Engineer: The target is a STAS domain-containing protein from Mycolicibacterium wolinskyi, possibly just one domain of it.
Target sequence: MSHLIAPTKSKQPIPTKSTIFGFAASQPWPGVTLCSISGALDACTADEFRSSLLEALDAGPRTVVVDLSRIEFLGVAGLQALLQAQTWTENRAASSRFRLVAGVRCVDRLLEISGHRSSFDTYQNLDAALHDAATATATGDGNVGSTLGA
Starting binder, a 69-residue minibinder: SVEELIRLIKKILENGTAQQLIYYRGFMEHYKNGFIEEAIEYLQKFFQQVPEEYQEEFVKLYDEFVESN

Folding the sequences together gives this model.
Amino acid sequence: MSHLIAPTKSKQPIPTKSTIFGFAASQPWPGVTLCSISGALDACTADEFRSSLLEALDAGPRTVVVDLSRIEFLGVAGLQALLQAQTWTENRAASSRFRLVAGVRCVDRLLEISGHRSSFDTYQNLDAALHDAATATATGDGNVGSTLGA
Amino acid sequence: SVEELIRLIKKILENGTAQQLIYYRGFMEHYKNGFIEEAIEYLQKFFQQVPEEYQEEFVKLYDEFVESN
Repeated sequence: MSHLIAPTKSKQPIPTKSTIFGFAASQPWPGVTLCSISGALDACTADEFRSSLLEALDAGPRTVVVDLSRIEFLGVAGLQALLQAQTWTENRAASSRFRLVAGVRCVDRLLEISGHRSSFDTYQNLDAALHDAATATATGDGNVGSTLGA
Repeated sequence: SVEELIRLIKKILENGTAQQLIYYRGFMEHYKNGFIEEAIEYLQKFFQQVPEEYQEEFVKLYDEFVESN
């Protein structure tokens, strides 16, 4: 039996205004662009994601990290937009890398259900993705990144 | 019924927040695709955002939905 948990009046979103879709780009290191995504990435927001990503790619990063750790919902159209983003990133330069920070339930479930768990160079947390980006060796394989090399 | 539950959710959304809308869209996509456990999870998240005046009706319709699935 699935039970509802009573709402709490003190549980609030992050102090920043809640939005249906949030995209923030930053450069934690030279040649690395971090794209932080929040809200919902689905049919209603996929076009905004694509436009924002293309703008972030104008800086010519060697590595793009897309961080989904704050996303609330990932739909099928959102997944297709992520696959396209990977292709665009890798097509801009031969050594460019696309890294996906997952590790949240809604993302992990869609990747499993869709059969795309191995389609991305996936990291369980942002620190791991950024650590490998700091060492900055492009391999082109994605799935055998330096986090596997232990 | 699920139709009554959806009608209540849409009524709440008339003056709703982005957070409520996100959870409703998560529910609808999973429900339409037959992923009932995931759909229930999004209803549970939506309930955290239900105004007090609708909570009793929401719980009743939610329980009916869960019992039917």
Where does it sit?

Analyst: Binder helix 2 lies over target loops around I20, D42 and F73. Helix 3 reaches target R105 and R109 and, with helix 4, meets the target's N-terminal stretch. All structures and binding effects here are computed, not measured.

Engineer: Tell me whether A18->E with Y23->F affects binding.

Analyst: It seems to: predicted binding weakens. A18 rests on target I20, and Y23 hydrogen-bonds to target E72, which phenylalanine cannot do. The variant has no reliable placement, so the cause is unclear. The start remains the parent sequence.

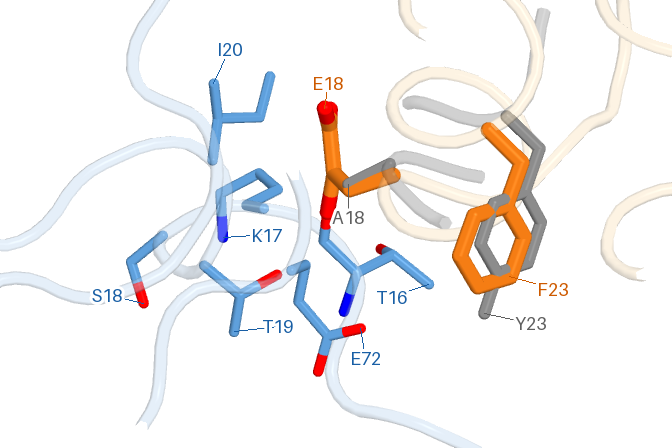
A18->E and Y23->F near target I20 and E72, with old side chains gray, new ones orange and target residues blue. Throughout, dashed lines are the polar contacts of just the one model drawn; the text goes by what most predictions agree on, which may be fewer bonds.

Engineer: Do R25->T and E29->D reduce affinity?

Analyst: Yes, predicted affinity falls sharply, with no dependable pose. R25 forms a salt bridge with target D42, while E29 lies against target F73 and G75 and hydrogen-bonds to the V76 backbone. The shorter replacements probably cannot reach, and threonine lacks the charge.

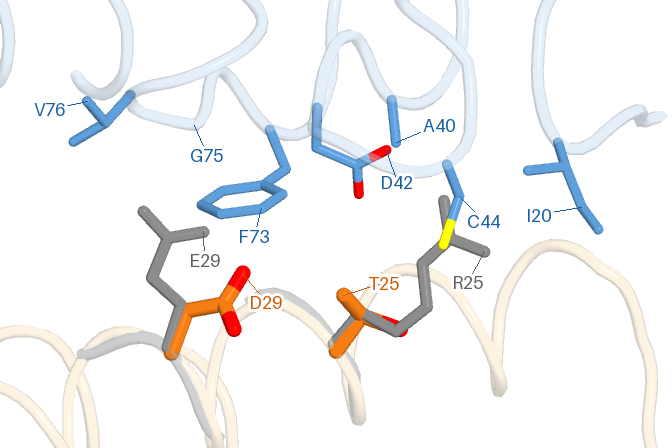
R25->T and E29->D overlaid on the parent's pose, near target D42, F73 and V76.

Engineer: Does combining A18->E, Y23->F, E38->D and F47->Y compromise binding?

Analyst: No, it's a large predicted improvement, and becomes the parent sequence. E18 spreads across target S18, T19 and I20. F23 rests on target E72, which now hydrogen-bonds to binder Q19. D38 keeps the salt bridge to target R109, and Y47 still covers target L4, I5 and P7. The swaps at 18 and 23 fare worse by themselves, so adding the other pair makes the difference, though its unchanged partners don't reveal why.

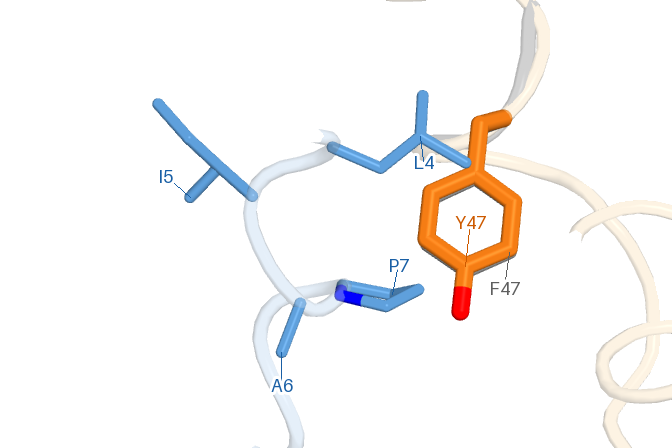
F47->Y beside target L4, I5 and P7.

Engineer: Assume E18->A, Q19->K, Y42->A and Y47->F are introduced. Is binding predicted to drop?

Analyst: Yes, steeply. A18 loses target T19, and K19 only grazes target E72. Y42 hydrogen-bonds to that residue's backbone and leans on target F73, whereas alanine leaves the interface. F47 keeps the same partners. The thinner contact may explain the drop, but no swap is isolated.

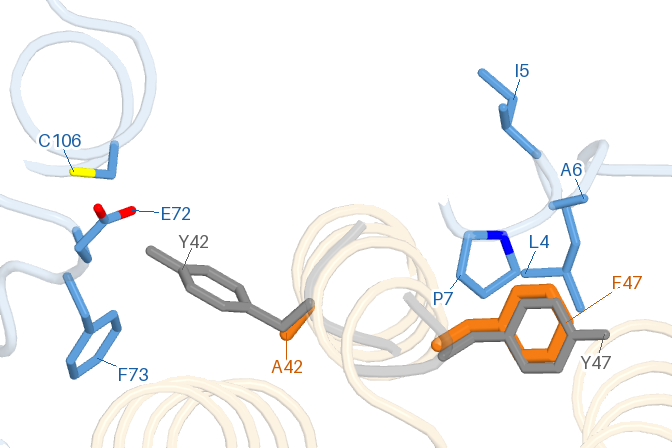
Y47->F and Y42->A near target L4, P7, E72 and F73.

Engineer: Tell me whether Q19->R with Q44->E affects binding.

Analyst: It seems to: modeled binding weakens. R19 trades a hydrogen bond for a salt bridge with target E72, and E44 stays on target L4. A charge beside that leucine may be costly, but the contacts show no obvious loss.

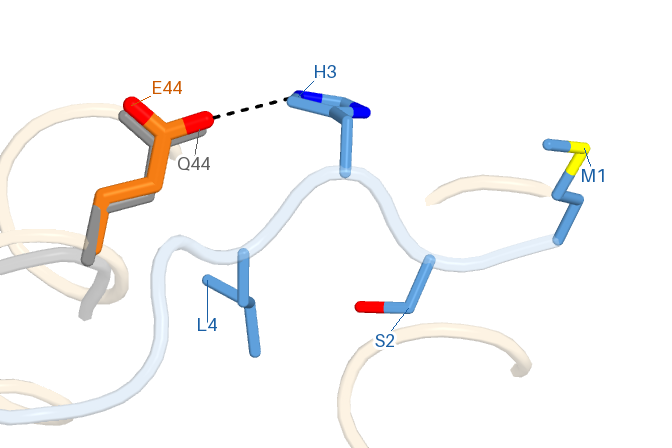
Q44->E beside target H3 and L4.

Engineer: Do I22->L, D38->E, Y42->V and Q55->R reduce affinity?

Analyst: Yes, greatly, in the prediction, and the pose is uncertain. I22 nestles among target I20, G39, A40 and E72, where leucine's different branching may fit poorly. The other swaps alter contacts with target R109, F73 and P7, so the blame could be shared.

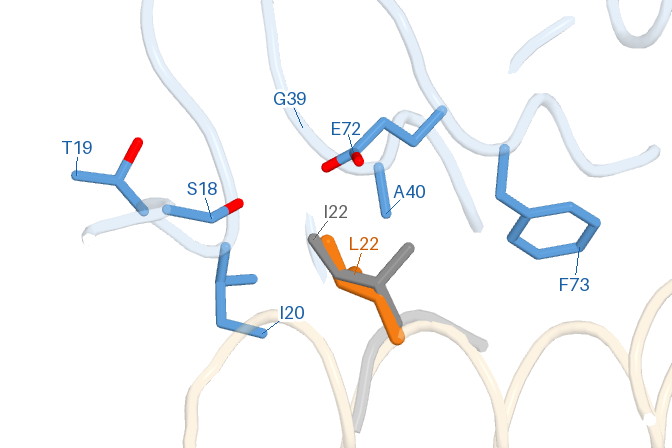
I22->L overlaid on the parent's pose, among target I20, G39, A40 and E72.

Engineer: Does Q19->R with K32->G compromise binding?

Analyst: Yes, severely, as modeled. R19 again pairs with target E72, and neither K32 nor G32 holds a target contact. The contacts don't explain the loss, though glycine's flexibility could loosen helix 2.

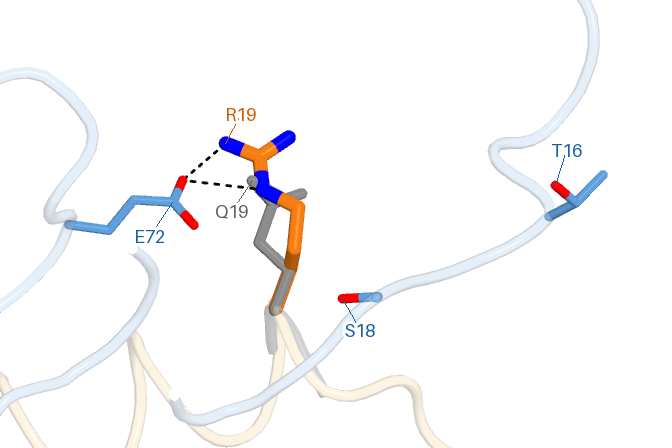
Q19->R near target T16, S18 and E72.

Engineer: Assume D38->E, Q48->E, Q55->R and V59->I are introduced. Is binding predicted to drop?

Analyst: Yes, heavily. E38 still pairs with target R109, but the binder shifts. Position 48 loses its hydrogen bond to the target's I5 backbone, 55 leaves target P7, and both 59 and Y47 leave target L4. A looser hold on the N-terminal stretch is the likely cost.

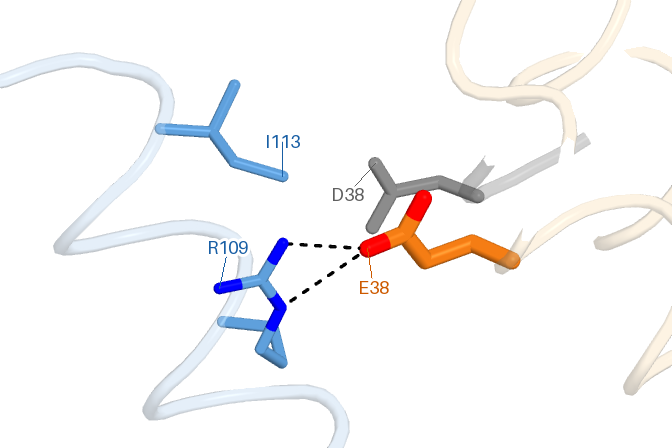
D38->E near target R109 and I113.

Engineer: Tell me whether E29->W, F35->L, Q48->F and F58->L affect binding.

Analyst: They seem to: predicted binding weakens greatly, leaving no trustworthy pose. Aromatic rings replace the side chains that hydrogen-bond to the target backbone at V76 and I5. Smaller leucines replace F35, on target I113, and F58, which skims target L4. Both lost bonds and altered fit could matter.

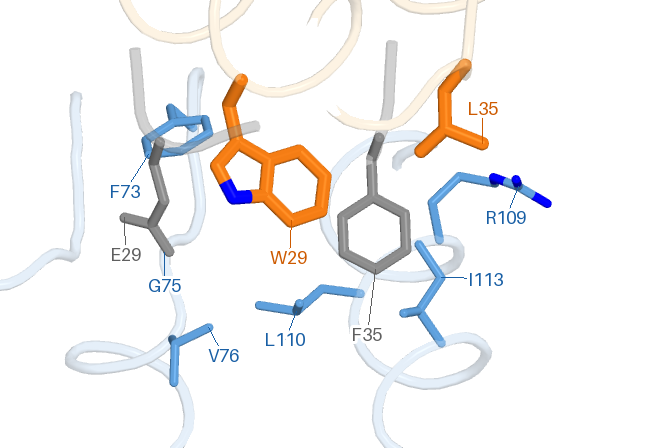
E29->W and F35->L near target F73, V76 and I113.

Engineer: Do I22->A, G26->A, Y42->E and L43->H reduce affinity?

Analyst: Yes, the expected loss is large, and placement is unresolved. A22 offers less surface to target I20, A26 adds bulk near target F73, and E42 could repel target E72. L43 makes no lasting target contact, so histidine there might instead disturb the binder's fold.

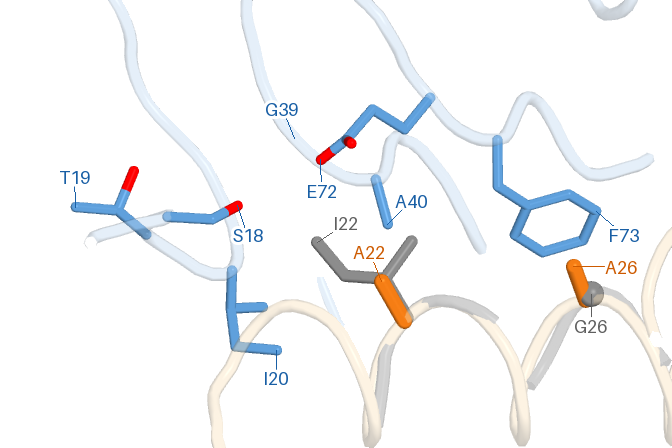
I22->A and G26->A overlaid on the parent's pose, near target I20, A40 and F73.

Engineer: Do L21->I, E29->R, Y47->M and V66->I compromise binding?

Analyst: Yes, the prediction is much poorer, without a reliable pose. L21 touches target I20, Y47 lays its ring on the N-terminal stretch, and V66 is off the interface. Arginine at 29 is suspect because it cannot accept a hydrogen bond from a backbone NH as glutamate can.

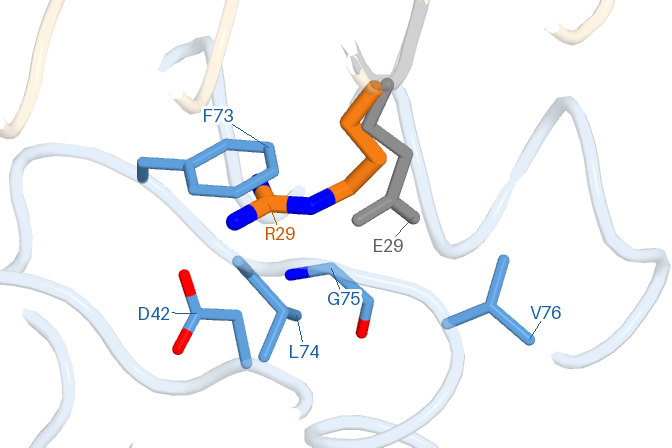
E29->R overlaid on the parent's pose, near target F73, G75 and V76.

Engineer: Assume E29->S and Q48->W are introduced. Is binding predicted to drop?

Analyst: Yes, sharply, and the pose is again in doubt. Serine is probably too short to reach target V76, while tryptophan replaces the amide that bonds to target I5. Either could be responsible.

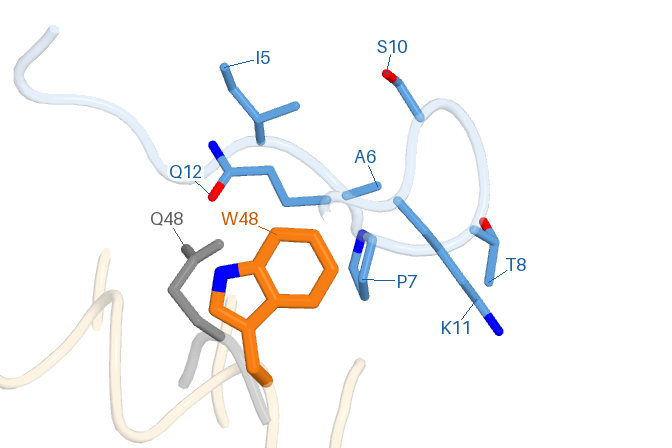
Q48->W near target I5, P7 and T8.

Engineer: Tell me whether E52->D with Y62->R affects binding.

Analyst: It seems to: computed binding is far weaker. Position 52 stays off the interface. Y62 hydrogen-bonds to the target's S2 backbone and covers target L4, but arginine does neither. The binder shifts, Q44 and Y47 lose target L4, and Y47 loses target P7, suggesting that Y62 helps seat this whole stretch.

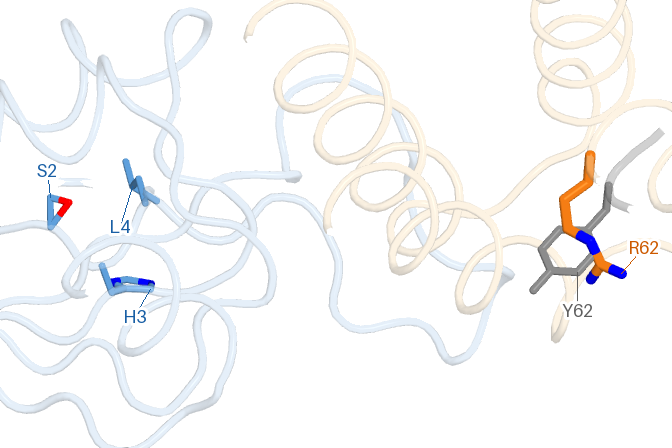
Y62->R beside target S2, H3 and L4.

Engineer: Do F23->Y and Y42->F reduce affinity?

Analyst: Yes, predicted affinity falls a long way, with no convincing pose. Position 23 regains a hydroxyl near target E72, while 42 loses the one that can bond to that residue's backbone. These small changes offer no clear explanation for so large an effect.

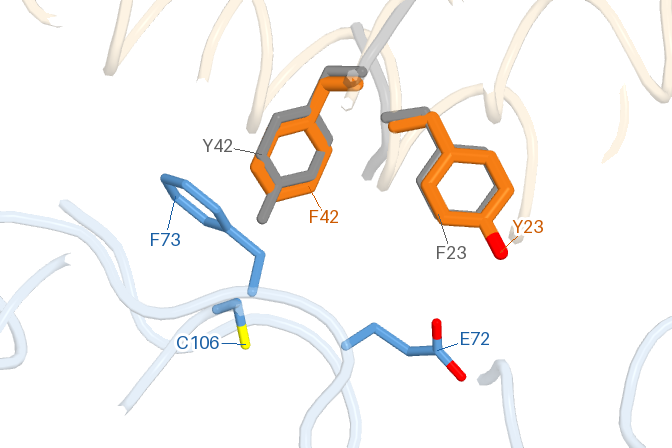
Y42->F and F23->Y near target E72 and F73.

Engineer: Do I22->L, R25->E, F35->Y and Q55->G compromise binding?

Analyst: Yes, heavily, according to the prediction, and placement is uncertain. E25 would face target D42 with a like charge, plausibly turning attraction into repulsion. The others reshape the contact with target I20, add a hydroxyl near target I113 and remove the side chain on target P7.

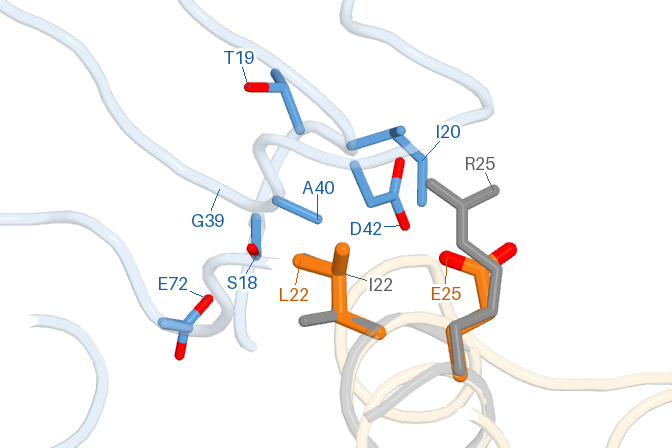
I22->L and R25->E overlaid on the parent's pose, near target I20 and D42.

Engineer: Assume Q19->R and Y42->L are introduced. Is binding predicted to drop?

Analyst: No, it's predicted to rise, and this becomes the parent sequence. R19 forms its salt bridge with target E72. L42 gives up tyrosine's hydrogen bond and only brushes target F73, while binder H30 settles on that ring and E18 bonds to the target's I20 backbone. So tyrosine is dispensable here. R19 also appears in weaker variants, so the gain belongs to the combination.

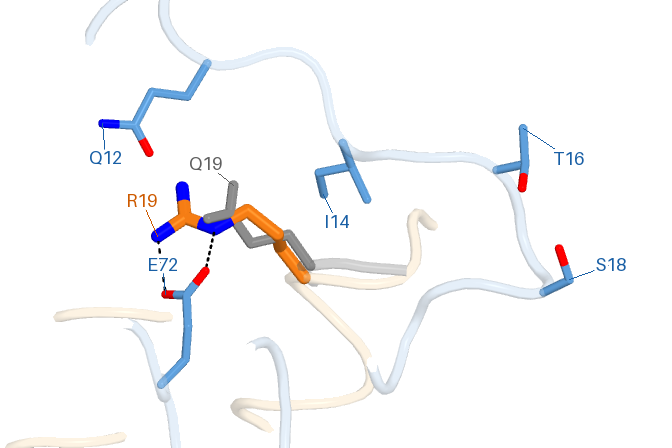
Q19->R near target T16, S18 and E72.

Engineer: Tell me whether F35->Y, L42->R, Q44->S and K45->P affect binding.

Analyst: They seem to: predicted binding weakens greatly, with no secure pose. Y35 adds polarity beside target I113, R42 brings charge near target F73, and S44 offers target L4 less surface. K45 hardly reaches target E72, but proline there could kink helix 3.

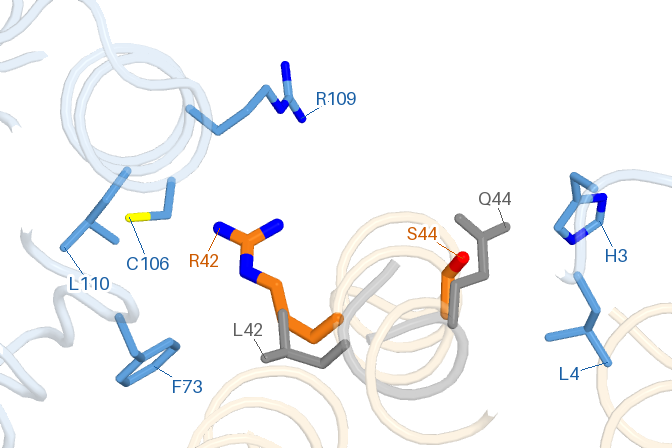
L42->R and Q44->S overlaid on the parent's pose, near target L4, F73 and R109.

Engineer: Which design comes out best overall?

Analyst: The one carrying A18->E, Q19->R, Y23->F, E38->D, Y42->L and F47->Y. It has a confidently modeled interface and far better predicted binding than the start.
Final sequence: SVEELIRLIKKILENGTERQLIFYRGFMEHYKNGFIEDAIELLQKFYQQVPEEYQEEFVKLYDEFVESN

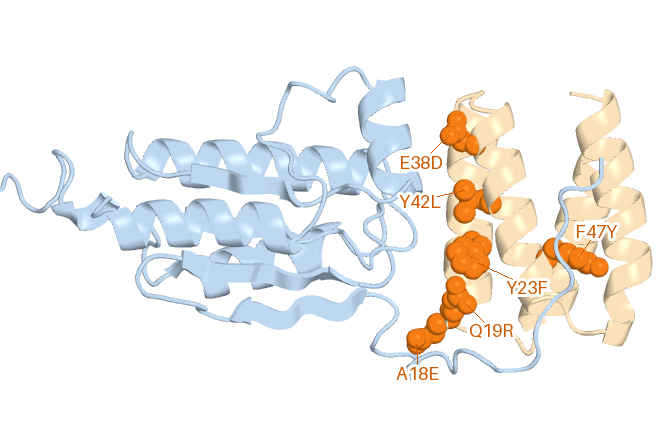
The final complex, with the target pale blue, the binder pale orange and side chains that differ from the start as orange spheres.

Engineer: What does this target want from a binder?

Analyst: The predictions favor complementary charges: binder R19 and R25 against target E72 and D42, and binder D38 and E41 against target R109 and R105. They favor glutamates at binder 18 and 29, bonding to the target backbone around K17 to I20 and at V76.

For packing, they favor binder L21 and I22 on target I20, F23 on target E72, H30 on target F73 and F35 on target I113, with leucine at 42 alongside R19. Binder Q44, Y47, Q55, V59 and Y62 cradle the target's stretch from L4 to P7.

They disfavor variants that replace binder I22, R25, E29, Q48 or Y62, or put glycine or proline into its helices. Those swaps all come in groups, so each individual preference remains an inference.